# Varying an antibody Fv against the VirB7 lipoprotein

A strand-borne methionine, flanked by a glutamate and a glycine, marks this site on VirB7, a putative type IV secretion system lipoprotein from Aliivibrio. Nearby helices and loops complete the surface facing the antibody. All structures and binding outcomes here are computed predictions, not laboratory measurements.

Target sequence: MKKLILTALSVLILSGCASNEQQQEIEMLADYRASILASSLPLEMGPLTLIQVKEKQGVVEMIFLDSGNGEISTNQIIEQSITTYCGSKEIRPVLKKGVAYRYLIRNARGQKQNDIFVNEQSCLDRKPTEEE

Starting Fv: VH: EVQLVQSGAEVKKPGESLKISCKGSGYDFSKASVGWVRQMPGKGLEWMGIIHLLIFMIRYSPSFQGQVTISADKSITTAYLQWSSLKASDTAMYYCARRGIGPSTGLQYWGQGTLVTVSS VL: DIVMTQTPLSSPVTLGQPASISCRSSQSLLFSSGTNYLSWLQQRPGQPPRLLIYKASNRFSGVPDRFSGSGAGTDFTLKISRVEAEDVGVYYCMQELQDPYTFGGGTKVEIK

Numbering is sequential along each chain, and antibody residues are labelled VH or VL. In the starting model, CDR-H2 lies against target Leu37, Leu43, Met45 and the helix bearing Ile77 and Ser81. CDR-H3 reaches the backbone of target Glu44, while VL meets the loops around target Pro47 and Ile72. Each variant is built on, and compared with, the working design: the best one so far.

## VL Ser33Gly

The predicted outcome for VL Ser33Gly, in CDR-L1, is a gain of affinity. Neither serine nor glycine holds a steady contact with the target. Elsewhere, VH Met57 picks up target Leu48, and VL Lys55 forms a salt bridge with target Glu44. Nothing at the mutated position explains the gain, but the variant becomes the working design.

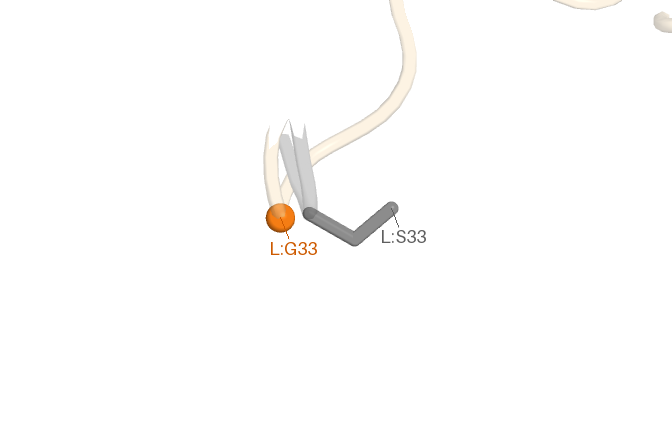
VL Ser33Gly, with the old binder laid onto the new pose, the old side chain in gray and the new in orange; target residues, blue in other close-ups, are too distant to draw. Only one of the repeated predictions is pictured each time, with dashes for its possible hydrogen bonds; the discussion ignores those that don't recur across predictions.

## VL Asp99Ala

With VL Asp99Ala, in CDR-L3, the modelled grip on the target loosens. The aspartate rests against target Pro47 and Ile72, whereas the alanine variant cannot be placed reliably. Trimming away the carboxylate may remove support for that contact or for the loop's shape. The aspartate stays.

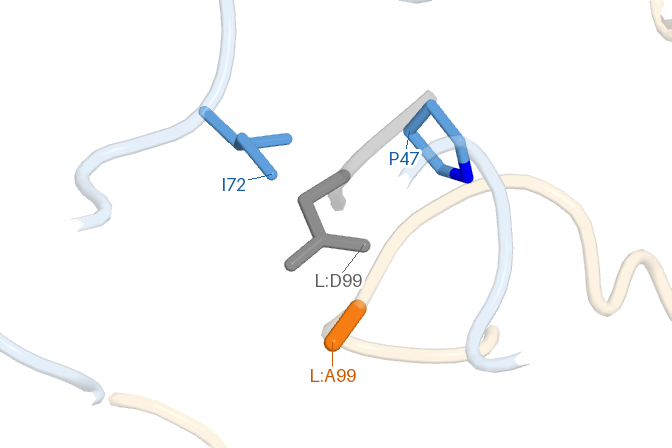
VL Asp99Ala beside target Pro47 and Ile72.

## VL Asp99Phe

The predicted effect of VL Asp99Phe on binding is strongly negative. Target Pro47 and Ile72 are nonpolar and might seem good partners for a ring, yet no dependable pose emerges. Hydrophobic bulk apparently cannot replace the acidic side chain, and the mutation is dropped.

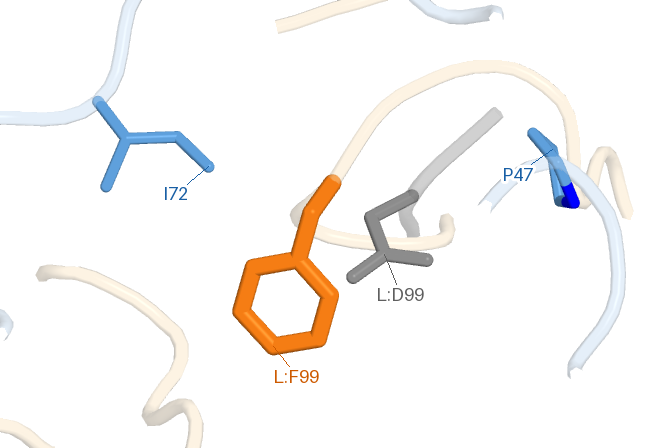
VL Asp99Phe with target Pro47 and Ile72.

## VH Leu54Phe

For VH Leu54Phe, in CDR-H2, the prediction is a large loss of affinity. Leucine nestles among target Leu37, Ser40 and Leu43; with phenylalanine, the arrangement of the complex becomes uncertain. A rigid, flat ring probably fits this patch less well than a branched aliphatic chain. Leucine is retained.

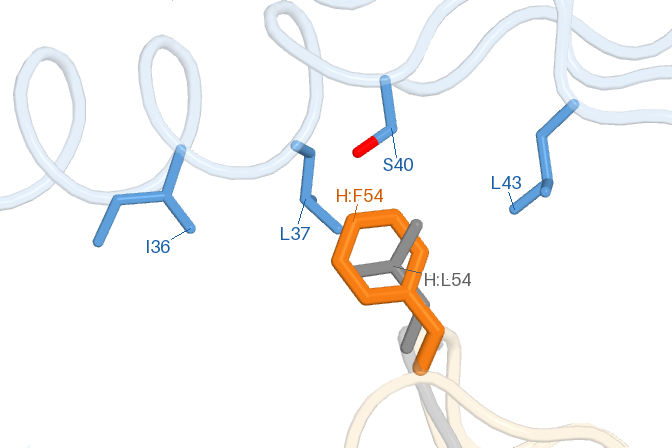
VH Leu54Phe among target Ile36, Leu37, Ser40 and Leu43.

## VH Ile55His

The grip of the VH Ile55His variant is expected to loosen sharply. This CDR-H2 isoleucine lies against target Leu37, Met45, Met62 and Phe64, and its backbone hydrogen-bonds to target Tyr85. Histidine yields no trustworthy pose, plausibly because burying a polar ring among such greasy residues is costly. The working design is unchanged.

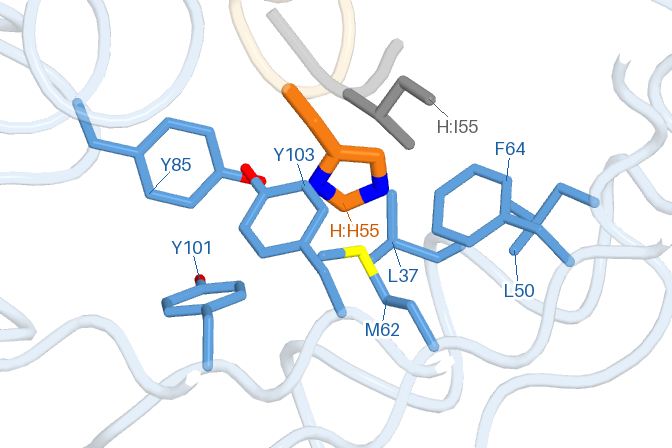
VH Ile55His laid onto the earlier design's pose, with target residues including Leu37, Met62, Phe64 and Tyr85.

## VH Leu54Trp

VH Leu54Trp has a strongly negative effect on computed binding. Leucine's contacts with target Leu37, Ser40 and Leu43 give way to a complex too uncertain to interpret. Two aromatic replacements now suggest that size and shape matter here beyond hydrophobicity. Leucine again stays.

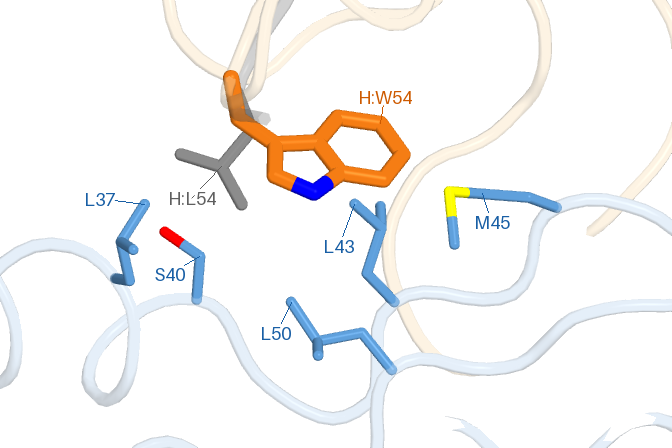
VH Leu54Trp laid onto the earlier design's pose, near target Leu37, Ser40, Leu43, Met45 and Leu50.

## VH Ile58Pro

The predicted outcome for VH Ile58Pro, further along CDR-H2, is a large loss of affinity. Isoleucine leans on target Gln80 in the working design, while the proline variant finds no convincing placement. Proline lacks an amide hydrogen and restricts the backbone, so it may distort this stretch of the binding surface. It is not kept.

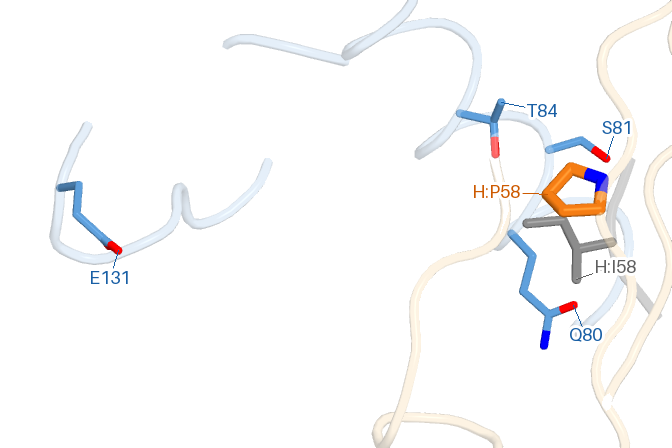
VH Ile58Pro with target Gln80, Ser81, Thr84 and Glu131.

## VH Phe56Leu and VL Phe31His

With VH Phe56Leu in CDR-H2 and VL Phe31His in CDR-L1, the modelled grip tightens. VH Phe56 spreads across target Thr84, Tyr85, Ser88 and Ile91, whereas leucine keeps only Tyr85. VL His31 preserves the old ring's contact with target Ser67 and adds a hydrogen bond to it.

Histidine may suit the polar serine better, or the smaller leucine may let CDR-H2 settle more easily. Because the mutations arrive together, neither can take the credit alone. Both enter the working design.

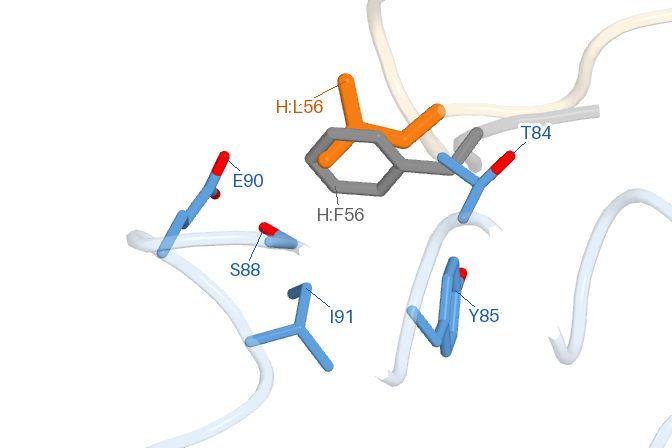
VH Phe56Leu against target Thr84, Tyr85, Ser88, Glu90 and Ile91.

## VH Pro103Thr

The effect of VH Pro103Thr, in CDR-H3, on predicted binding is positive. Proline only grazes target Glu44, but threonine sits against both Pro42 and Glu44 of the target. Next door, VH Gly102 gains a backbone-to-backbone hydrogen bond with that glutamate. Releasing proline's constraint probably lets the loop align with the target strand.

Three contacts disappear: VH Met57 with target Tyr103, VH Ile58 with target Gln80, and the hydrogen bond from VL Tyr101 to the backbone of target Gly46. The threonine is carried forward despite these losses.

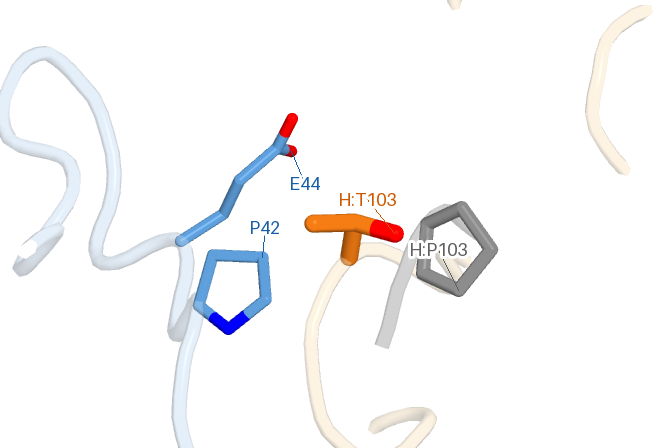
VH Pro103Thr next to target Pro42 and Glu44.

## VH Met57Asn and VH Arg59Leu

For the CDR-H2 pair VH Met57Asn and VH Arg59Leu, the prediction is a large loss of affinity. Methionine contacts target Met45, Leu48, Phe64 and Ile77, and asparagine trades all of this for a hydrogen bond to target Ser81. Leucine keeps the arginine's contact with target Ile77 but exchanges Met45 for Gln80.

VH Ile58 gains target Thr84, while VH Ile55 loses target Leu37 and VH Thr103 loses target Glu44. Lost hydrophobic packing is a likely cause, although the two mutations cannot be separated. Neither is adopted.

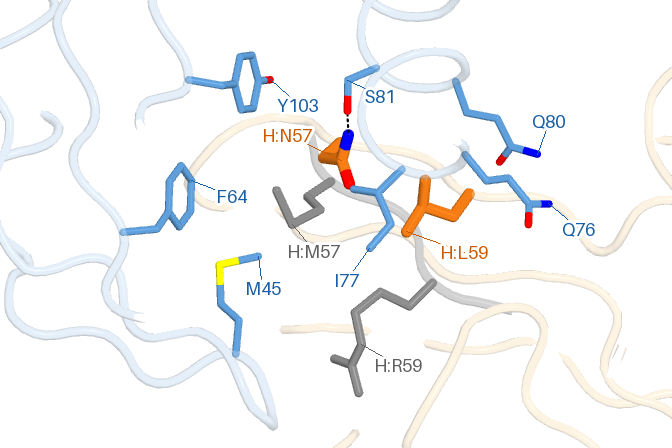
VH Met57Asn and VH Arg59Leu, with target residues including Met45, Phe64, Ile77, Gln80 and Ser81.

## VH Lys31Gly

With VH Lys31Gly, in CDR-H1, the grip is predicted to loosen. Lysine skims target Ser39 and Ser40, and glycine just brushes target Leu43. Such faint contacts hardly explain the result, though glycine might make the loop too flexible. The lysine remains.

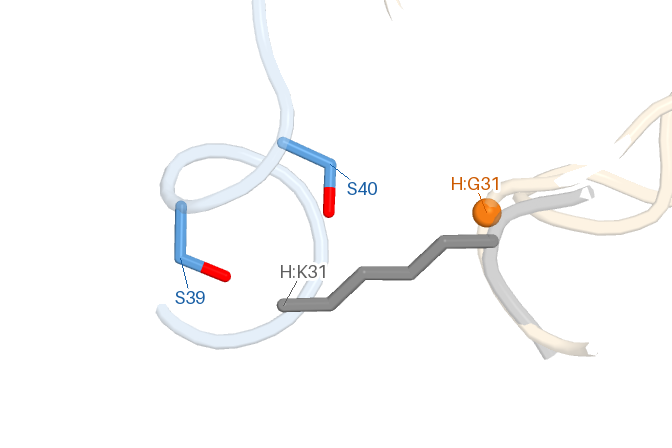
VH Lys31Gly near target Ser39 and Ser40.

## VL Gly33Ser

The computed effect of VL Gly33Ser, which restores the starting residue, is roughly neutral. Once more, neither residue engages the target steadily. Glycine's earlier advantage does not reappear, a reminder that a mutation's value may depend on the rest of the sequence. The working design keeps glycine.

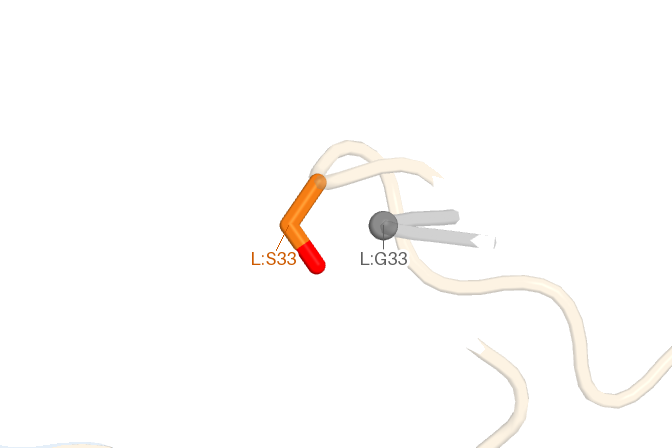
VL Gly33Ser, with no target residue near enough to draw.

## VH Leu56Pro

The predicted outcome for VH Leu56Pro is a loss of affinity. Leucine touches only target Tyr85, while proline adds target Thr84 and Ile91 and a backbone hydrogen bond to target Tyr103. The VH Ile58 backbone also bonds to target Ser81, and VH Pro62 meets target Ile72.

However, VH Leu54 leaves target Ser40 and Leu43, and VH Ile55 leaves target Leu37. The new contacts seem not to repay the disturbance to these neighbours, so leucine stays.

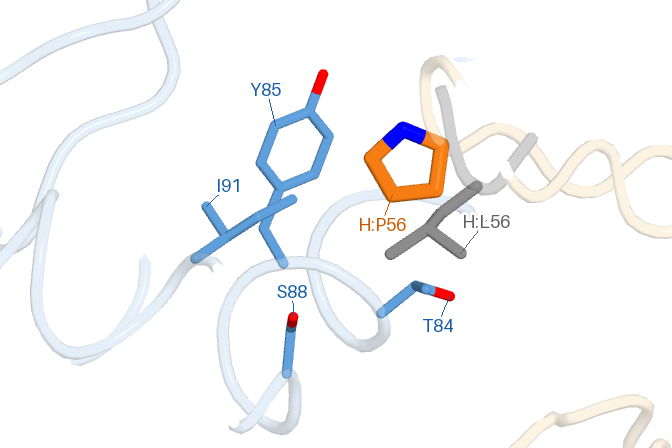
VH Leu56Pro with target Thr84, Tyr85, Ser88 and Ile91.

## VL Tyr37Phe and VL Gln98Leu

With VL Tyr37Phe in CDR-L1 and VL Gln98Leu in CDR-L3, the modelled grip neither tightens nor loosens appreciably. Removing the tyrosine hydroxyl costs a hydrogen bond to target Glu44, leaving the ring in glancing contact with target Glu44 and Gly46. Leucine settles against target Glu71, where glutamine only skirts Gly70 and Glu71, and VL Tyr101 regains its bond to the target Gly46 backbone. Gains and losses may cancel, or each may matter little. The pair is set aside.

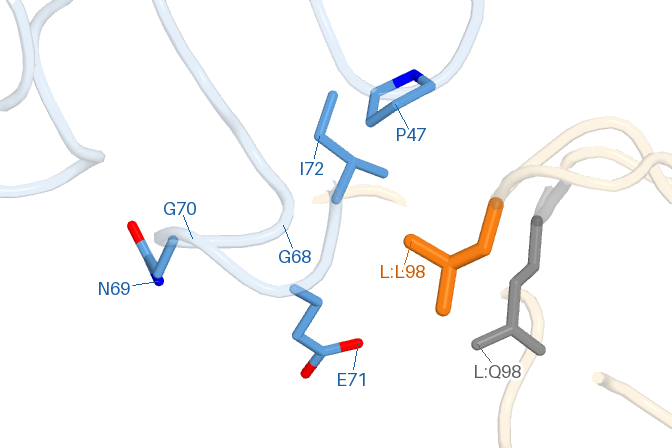
VL Gln98Leu beside target Pro47 and the stretch from Gly68 to Ile72.

## VL Asp99Glu

The effect of VL Asp99Glu on predicted binding is about neutral. Aspartate now touches target Ile72, and the longer glutamate touches target Pro47 instead. VH Met57 and VH Arg59 both lose target Ile77, but the methionine gains target Tyr103, and VH Arg59 and VH Gln65 hydrogen-bond to target Gln76. Set beside alanine and phenylalanine, glutamate suggests a preference for an acidic or polar group, though no salt bridge to the target accounts for it. Aspartate is kept.

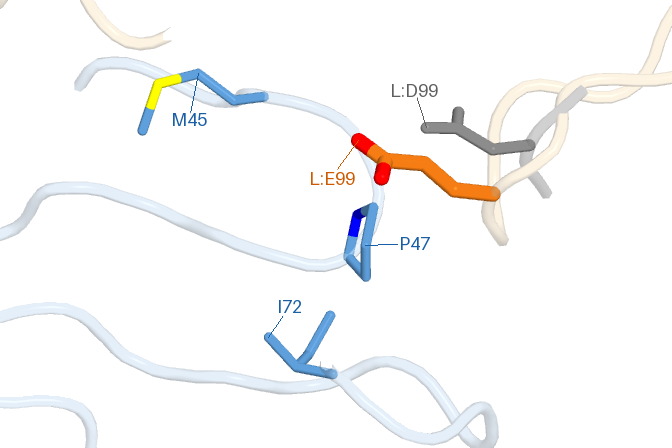
VL Asp99Glu with target Met45, Pro47 and Ile72.

## The resulting design

The best design combines VH Phe56Leu, VH Pro103Thr, VL Phe31His and VL Ser33Gly. It is predicted to bind far better than the starting Fv, and its interface is modelled with moderate confidence.

Final Fv: VH: EVQLVQSGAEVKKPGESLKISCKGSGYDFSKASVGWVRQMPGKGLEWMGIIHLLILMIRYSPSFQGQVTISADKSITTAYLQWSSLKASDTAMYYCARRGIGTSTGLQYWGQGTLVTVSS VL: DIVMTQTPLSSPVTLGQPASISCRSSQSLLHSGGTNYLSWLQQRPGQPPRLLIYKASNRFSGVPDRFSGSGAGTDFTLKISRVEAEDVGVYYCMQELQDPYTFGGGTKVEIK

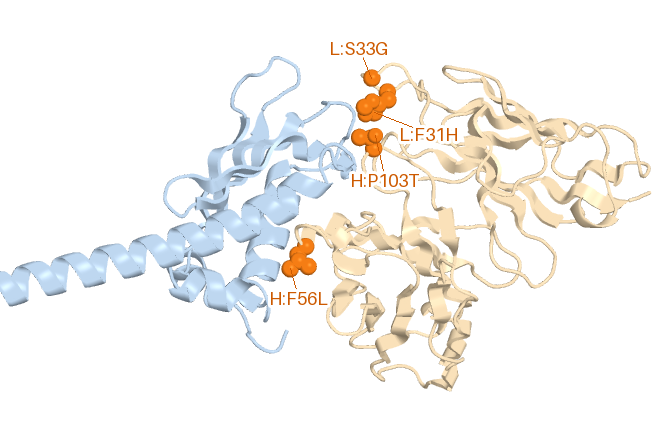
The whole final complex, with the target pale blue, the Fv pale orange and side chains that differ from the start as orange spheres.

## What this target wants from a binder

The predictions favor a hydrophobic, largely aliphatic CDR-H2 over the patch around target Met45. VH Leu54 covers target Leu37 and Leu43, VH Ile55 reaches target Leu50, Met62 and Phe64, and VH Met57 and VH Arg59 span target Met45 and Ile77. Leucine at VH 56, against target Tyr85, is favored in combination with histidine at VL 31.

Around target Glu44, the models favor hydrogen bonds, supplied by VH Arg99, VH Gly102 and VL Tyr37, although the last can be lost at little apparent cost when VL Gln98Leu accompanies the change. Threonine suits VH 103 better than proline, VL 99 accepts either acidic residue, and VH 31 prefers lysine to glycine.

The predictions argue against aromatic rings at VH 54, histidine at VH 55, proline at VH 56 or 58, alanine or phenylalanine at VL 99, and the pairing of VH Met57Asn with VH Arg59Leu. More broadly, they favor preserving the hydrophobic seat of CDR-H2 over adding contacts at its expense.